The binder covered a surface of loops, strand segments and a short stretch of helix on a DUF6919 domain-containing protein from Streptomyces. This surface mixed glycine-rich stretches with aromatic and charged side chains.

Target sequence: MPRSTARTWSAARTLSDLGELTAQWLEGSLATLPGGAYRGGPDEETGPLVPVLAALNRSGFVTLQSQPGYDGPAFDGRRWRQRAAVMCLTGAAGLQQLTRTAESAGLLLAAHRADRPGPVRDILVTTWGGNGHTGFGGRLRKSPIRREYAGCHRDAVRAAQDAHQVTVVDPCWGRDTLLWPELVRLLAAVPN

Starting minibinder, 85 residues: MRDLDEILREYGPESGVYVVGGRIRPNWIEFFNERTGRDVYLDPEEYPELFEVVRDYLRGRRIPSDEEVEELLEALEEIDRRERR

The predicted pose of the binder on its target:
Amino acid sequence: MPRSTARTWSAARTLSDLGELTAQWLEGSLATLPGGAYRGGPDEETGPLVPVLAALNRSGFVTLQSQPGYDGPAFDGRRWRQRAAVMCLTGAAGLQQLTRTAESAGLLLAAHRADRPGPVRDILVTTWGGNGHTGFGGRLRKSPIRREYAGCHRDAVRAAQDAHQVTVVDPCWGRDTLLWPELVRLLAAVPN
Amino acid sequence: MRDLDEILREYGPESGVYVVGGRIRPNWIEFFNERTGRDVYLDPEEYPELFEVVRDYLRGRRIPSDEEVEELLEALEEIDRRERR
Repeated sequence: MPRSTARTWSAARTLSDLGELTAQWLEGSLATLPGGAYRGGPDEETGPLVPVLAALNRSGFVTLQSQPGYDGPAFDGRRWRQRAAVMCLTGAAGLQQLTRTAESAGLLLAAHRADRPGPVRDILVTTWGGNGHTGFGGRLRKSPIRREYAGCHRDAVRAAQDAHQVTVVDPCWGRDTLLWPELVRLLAAVPN
Repeated sequence: MRDLDEILREYGPESGVYVVGGRIRPNWIEFFNERTGRDVYLDPEEYPELFEVVRDYLRGRRIPSDEEVEELLEALEEIDRRERR
């Protein structure tokens, strides 16, 4: 990780600071995420999502994981299906907003805190050849969150560890036309 | 075709089952040992080739070979053993 990028991440103190820097990484203005092992930008499939993800990050929803809906062939010709999904760290107000959006739009929602017991199992979001493959929405404990923000100031790490962990999933396999517009609507309603 | 979780269950009875948790981060991949209830983290600086194999599998770009799965199990067991101290 370049020295200037490491210095930028180490200056973050709040969840809002982490969101701003995550948005810059998504947009290509910041070369790496914290910790330095990964040198690239977001995955190629994330490209169309960058505007909504960056806006989420700047509005109090620090995204850690996302994927579009997809239904098509994998590299081996078997069927690969994805649910559109996003996982983020946010405050209580953000949790309430996401809960309302999910309820009104028929989306699945899981919410956790790092310091509270909860299932580690997640919502299935990917199948490969008809078999379950990956999921979103399991609880992150404090240690994985510290790993995620390695090199950040301890206040930023604590803010991330104290946040609500909220995952929202479109249950309709392959659909990519509901979740993202609903998040845009949510952001238009968020007070400045 | 078998997924990685099925393969891991065949190779890890004494160390538990290392279930891929689906938490792919740029700096780590989390495995969960169901027998002990502990997390085991694969770090790309320590295991760069295995990290790439698992990441590509999770992204649907690769099926690991039997040798790669065995190497992964050995690495996870080593990490788990080291962190138990």

All structures and binding outcomes described here were computed, not measured. Each design was compared with the best one so far, called the reference, and its edits were carried forward only if it improved on that reference. Target residues are identified as such, and all others belong to the binder.

## Design 1: F32Y

Following F32Y, predicted binding to the target was enhanced. In the third strand, phenylalanine had grazed target V120, whereas tyrosine grazed target R141. The binder shifted, and N27 came to rest against target G36. These light contacts did not clearly explain the gain. The design became the reference.

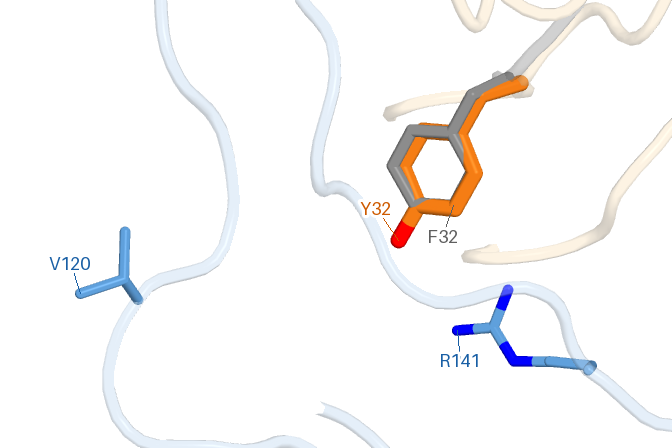
F32Y beside target V120 and R141, with the old side chain gray, the new one orange and target residues blue. The close-ups each come from a single predicted structure, whose polar contacts are dashed; the description keeps to bonds found in a majority of the models.

## Design 2: G60M and R61F

Carrying G60M and R61F, the binder was predicted to be far weaker than the reference. Both loop residues had lain near target F75, with G60 also skimming target A74, W80 and W128. The variant could not be placed reliably. Methionine may have crowded this aromatic patch, although neither edit was tested alone.

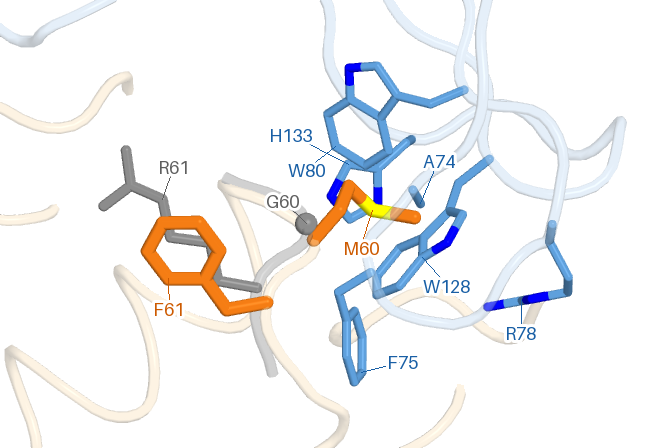
G60M and R61F laid onto the earlier pose, near target F75, W80 and W128.

## Design 3: G22D and W28F

With G22D and W28F, affinity was expected to decrease. Loop residue 22, previously in light contact, gained a salt bridge to target R121 and packing against target T134 and G135. In the third strand, F28 still lay against target P144 and R147 but lacked the ring NH that had hydrogen-bonded to target E148. The binder shifted and N27 lost contacts, leaving the cause unresolved.

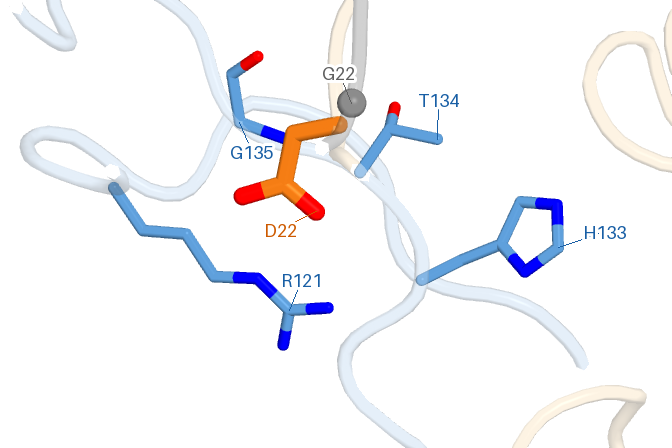
G22D with target R121, T134 and G135.

## Design 4: P26A and G60L

Following P26A and G60L, modelled binding was sharply reduced, and no dependable pose emerged. Alanine removed the loop proline that had rested against target L33 and Y38, while leucine added bulk near target W80 and W128. This second loss on replacing G60 suggested a need for glycine's small size or flexibility, though P26A could also have been responsible.

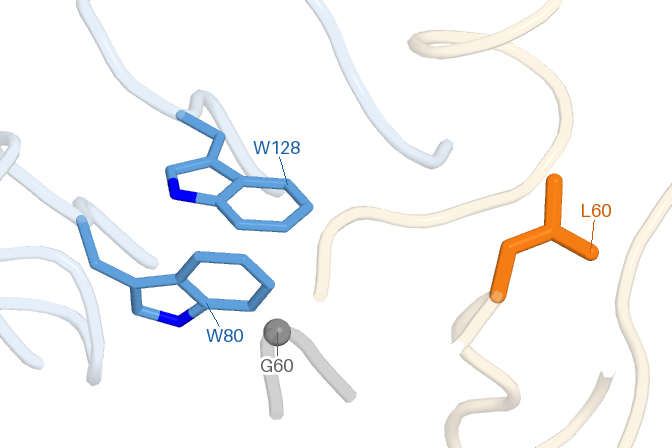
G60L laid onto the earlier pose, beside target W80 and W128.

## Design 5: D3E and Y57R

Carrying D3E and Y57R, the binder was computed to be much weaker, and its placement was uncertain. D3 had only brushed target G132. Y57, in the second helix, had packed against target W128 and H133 and hydrogen-bonded to the latter through its backbone. Exchanging that ring for a flexible, charged chain was the likelier cause.

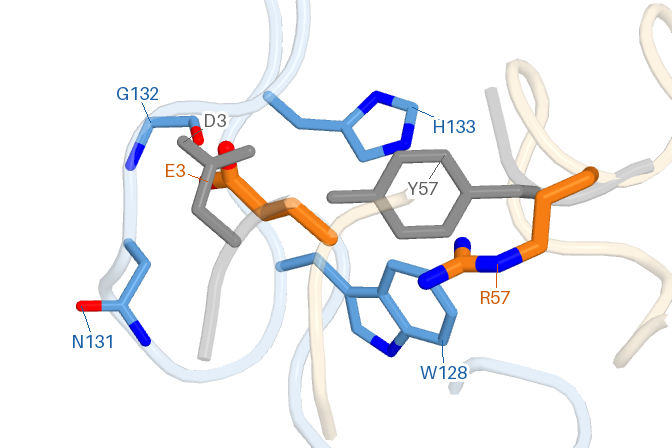
Y57R and D3E with target W128, G132 and H133.

## Design 6: D39F

With D39F, predicted affinity stayed about the same. This fourth-strand position traded a salt bridge with target R141 for packing against target V120 and R141. The binder moved, and N27 lost hydrogen bonds to target A37 and Y38. The new packing may have offset those losses, but the edit was not kept.

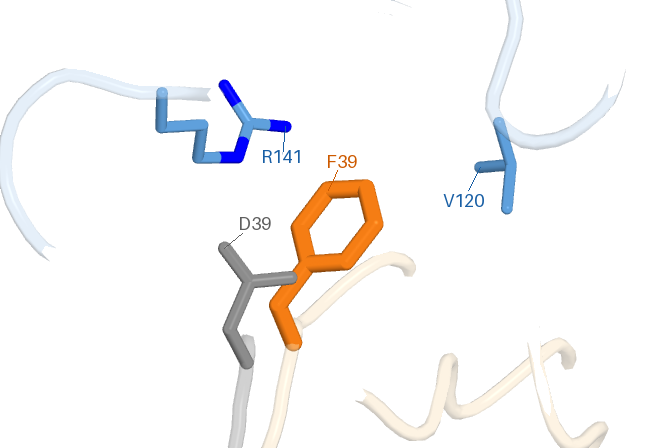
D39F with target V120 and R141.

## Design 7: M1E and R62Y

Following M1E and R62Y, computed binding was reduced. The terminal methionine had leaned on target R78, but glutamate found no lasting contact despite its complementary charge. Loop residue 62 remained at the fringe of target F75 and W128. N27 again lost two hydrogen bonds, a loss tolerated in design 6, so the missing methionine packing may have mattered.

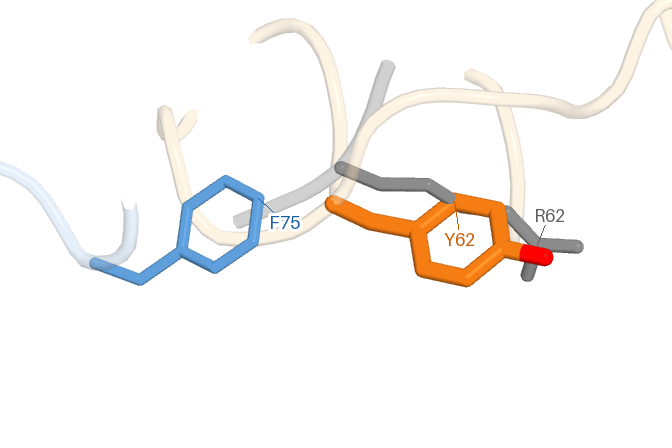
R62Y beside target F75.

## Design 8: R25W and W28K

Carrying R25W and W28K, the binder was predicted to be far weaker. R25, in the second strand, had formed a salt bridge with target E148 and a hydrogen bond to the backbone of target L64. Tryptophan offered broader packing but neither polar interaction. K28 lost the packing against target P144 and R147 and the hydrogen bond to target E148. Depriving that glutamate of both polar partners plausibly contributed.

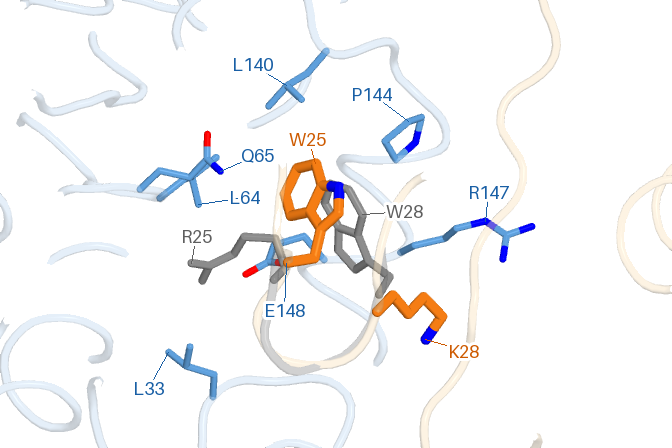
R25W and W28K with target L64, P144, R147 and E148.

## Design 9: R23Q and I63P

With R23Q and I63P, affinity was expected to fall. In the second strand, Q23 preserved the hydrogen bond to the backbone of target G138 and the contact with target L140, but no longer packed against the glycine. Proline lost the hold that loop residue I63 had on target F75 and W128, probably the more costly change.

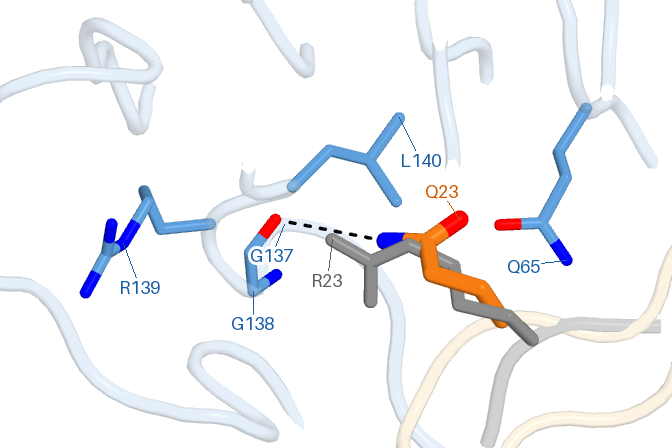
R23Q with target G138 and L140.

## Design 10: D3A and N27D

Following D3A and N27D, predicted binding was reduced. Position 3 lost only a marginal contact. Loop residue N27 had hydrogen-bonded to the backbone of target P34, G35, A37 and Y38, whereas aspartate hardly reached that loop. Its carboxylate cannot donate hydrogen bonds as an amide does, which likely accounted for the decline.

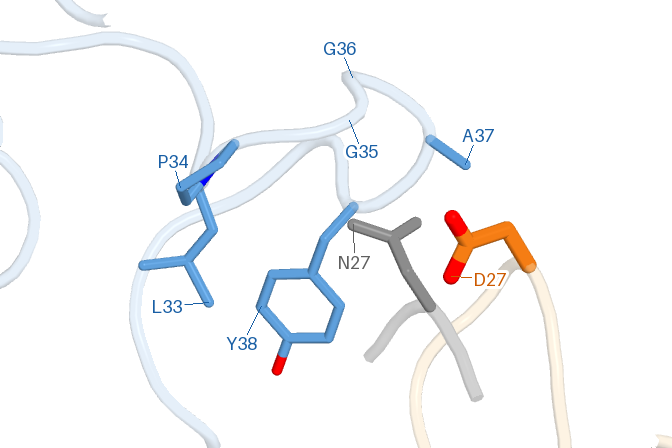
N27D beside the target loop from L33 to Y38.

## Design 11: R25E and I63M

Carrying R25E and I63M, the binder was modelled as weaker than the reference. E25 lost the bonds to target L64 and E148 and brought a negative charge near the latter. M63 retained packing with target W128 but not target F75. Either loss could have contributed, and contacts gained as the binder shifted did not compensate.

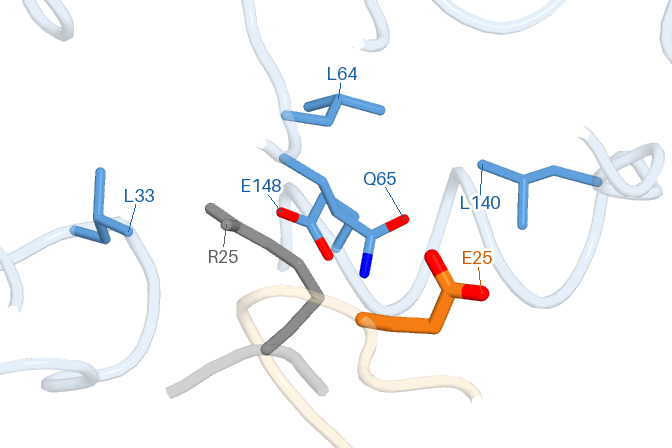
R25E with target L64, Q65 and E148.

## Design 12: R23F and Y57F

With R23F and Y57F, predicted affinity increased. F23 gave up the hydrogen bond to target G138 but extended its packing from target G138 and L140 to target Q65 and M87. F57 kept the contacts with target W128 and H133, suggesting that the hydroxyl was dispensable. The binder also shifted, linking D5 and V20 to target R121 and M1 to target N131. A ring at position 23 may have better suited its partly nonpolar surroundings, but its effect was not isolated. Both edits entered the reference.

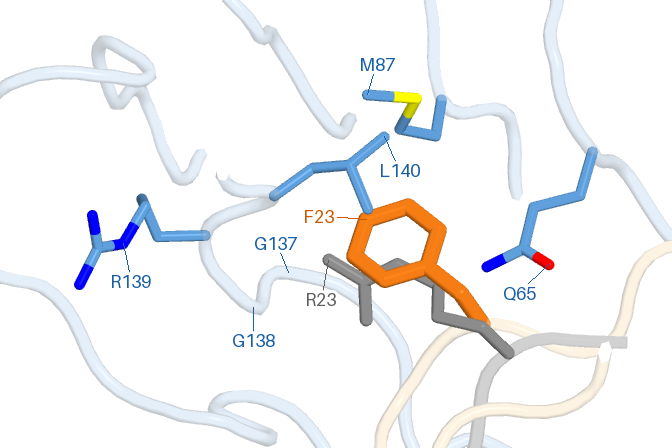
R23F with target Q65, M87, G138 and L140.

## Design 13: D43E and P44R

Following D43E and P44R, computed binding was enhanced. In the fourth strand, the longer E43 maintained the salt bridge to target R147. P44 had made no stable contact in the reference, whereas arginine reached target A37 and Y38. Y41 also regained packing against target R147, while E45 left target A37. Greater reach at either edited position may have helped, and both edits were carried forward.

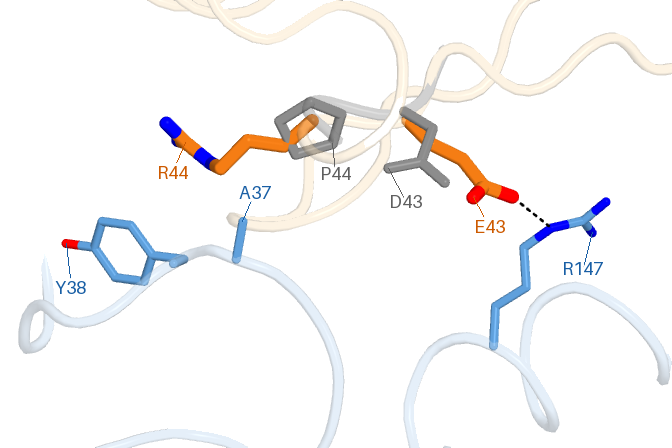
P44R and D43E with target A37, Y38 and R147.

## Design 14: R61D

Carrying R61D, the binder was predicted to be about as strong as the reference, which was retained. Both side chains merely skimmed target F75, consistent with a peripheral position where charge mattered little.

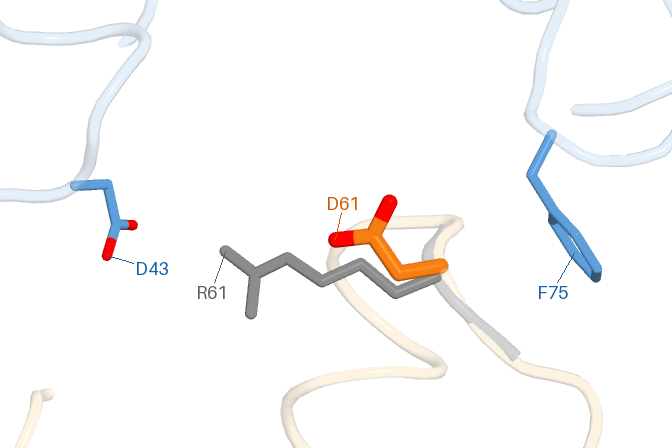
R61D with target D43 and F75.

## Design 15: G22D and R44P

With G22D and R44P, affinity was expected to stay put. D22 kept a backbone hydrogen bond to target Q65 and added packing and bonds along target G135 to G138, but sat near the like charge of target D122. Restoring P44 removed the arginine's packing, while E45 engaged target G36 and A37. Gains and losses may have cancelled, and neither edit was kept.

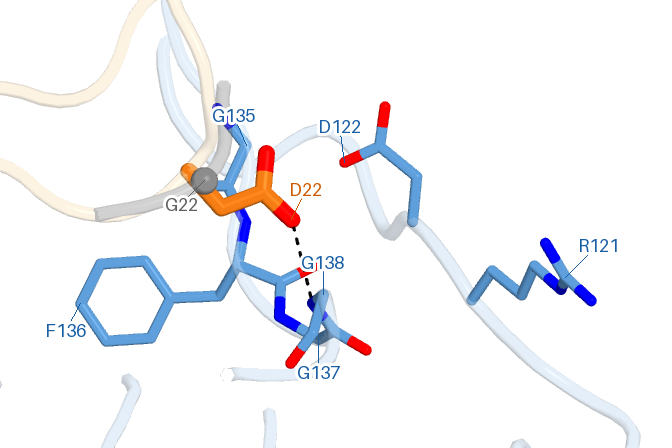
G22D with target D122 and G135 to G138.

## Design 16: D3S and W28F

Following D3S and W28F, modelled binding was essentially unaltered, and the reference stood. Position 3 remained at the edge of target G132 and H133. F28 kept packing against target P144 but lost contacts with target L140, R147 and E148. A smaller ring apparently sufficed here, even without the hydrogen bond.

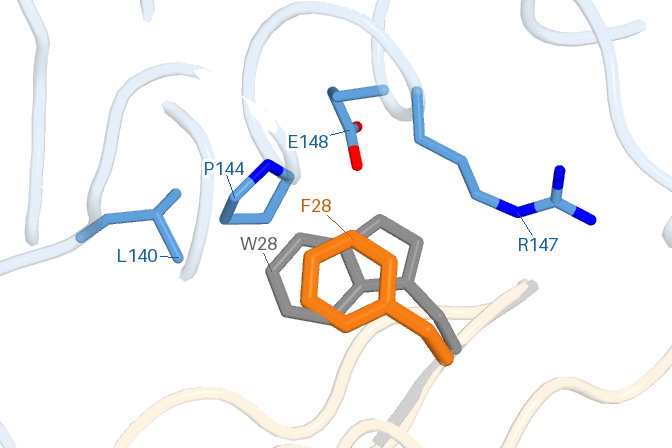
W28F with target L140, P144, R147 and E148.

## Design 17: E30M and R44G

Carrying E30M and R44G, the binder was predicted to be weaker. Third-strand residue 30 went from grazing target R139 and L140 to packing against target P144, while G44 gave up the packing against target A37 and Y38. Because losing R44 had been tolerated in design 15, indirect changes may have contributed: F23 lost target M87 and G138, and G22 lost its bond to target Q65.

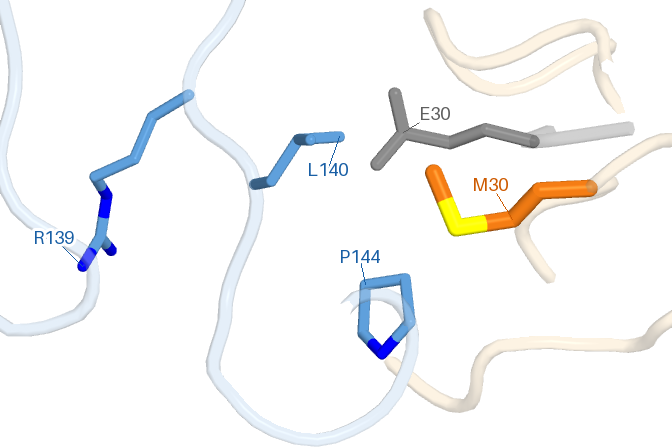
E30M with target R139, L140 and P144.

## Final design and target preferences

Design 13 was the best overall. It carried R23F, F32Y, D43E, P44R and Y57F, and its predicted binding was far better than that of the starting design.

Final sequence: MRDLDEILREYGPESGVYVVGGFIRPNWIEFYNERTGRDVYLEREEYPELFEVVRDFLRGRRIPSDEEVEELLEALEEIDRRERR

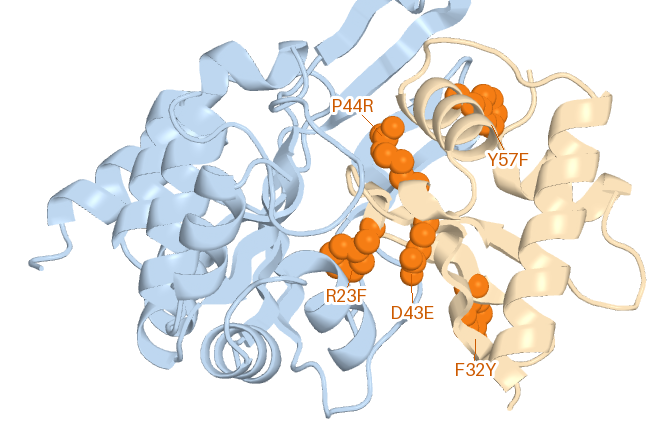
The final complex, with the target pale blue, the binder pale orange and side chains that differ from the start as orange spheres.

The predictions favored a core of phenylalanine at position 23 against target M87 and L140, arginine at 25 facing target E148, asparagine at 27 bonding to the target loop backbone, and an aromatic ring at 28 against target P144. A second patch paired an aromatic residue at 57 and isoleucine at 63 with target F75, W128 and H133. Around these, the best design placed tyrosine at 32, glutamate at 43 facing target R147, and arginine at 44 against target A37 and Y38. Positions 39 and 61 tolerated the changes tried.

The predictions argued against bulk at 60, acidic residues at 25 or 27, basic residues in place of the rings at 28 or 57, and removal of the packing made by M1, P26 or I63. Most of these preferences came from paired edits and remained inferences about the individual positions.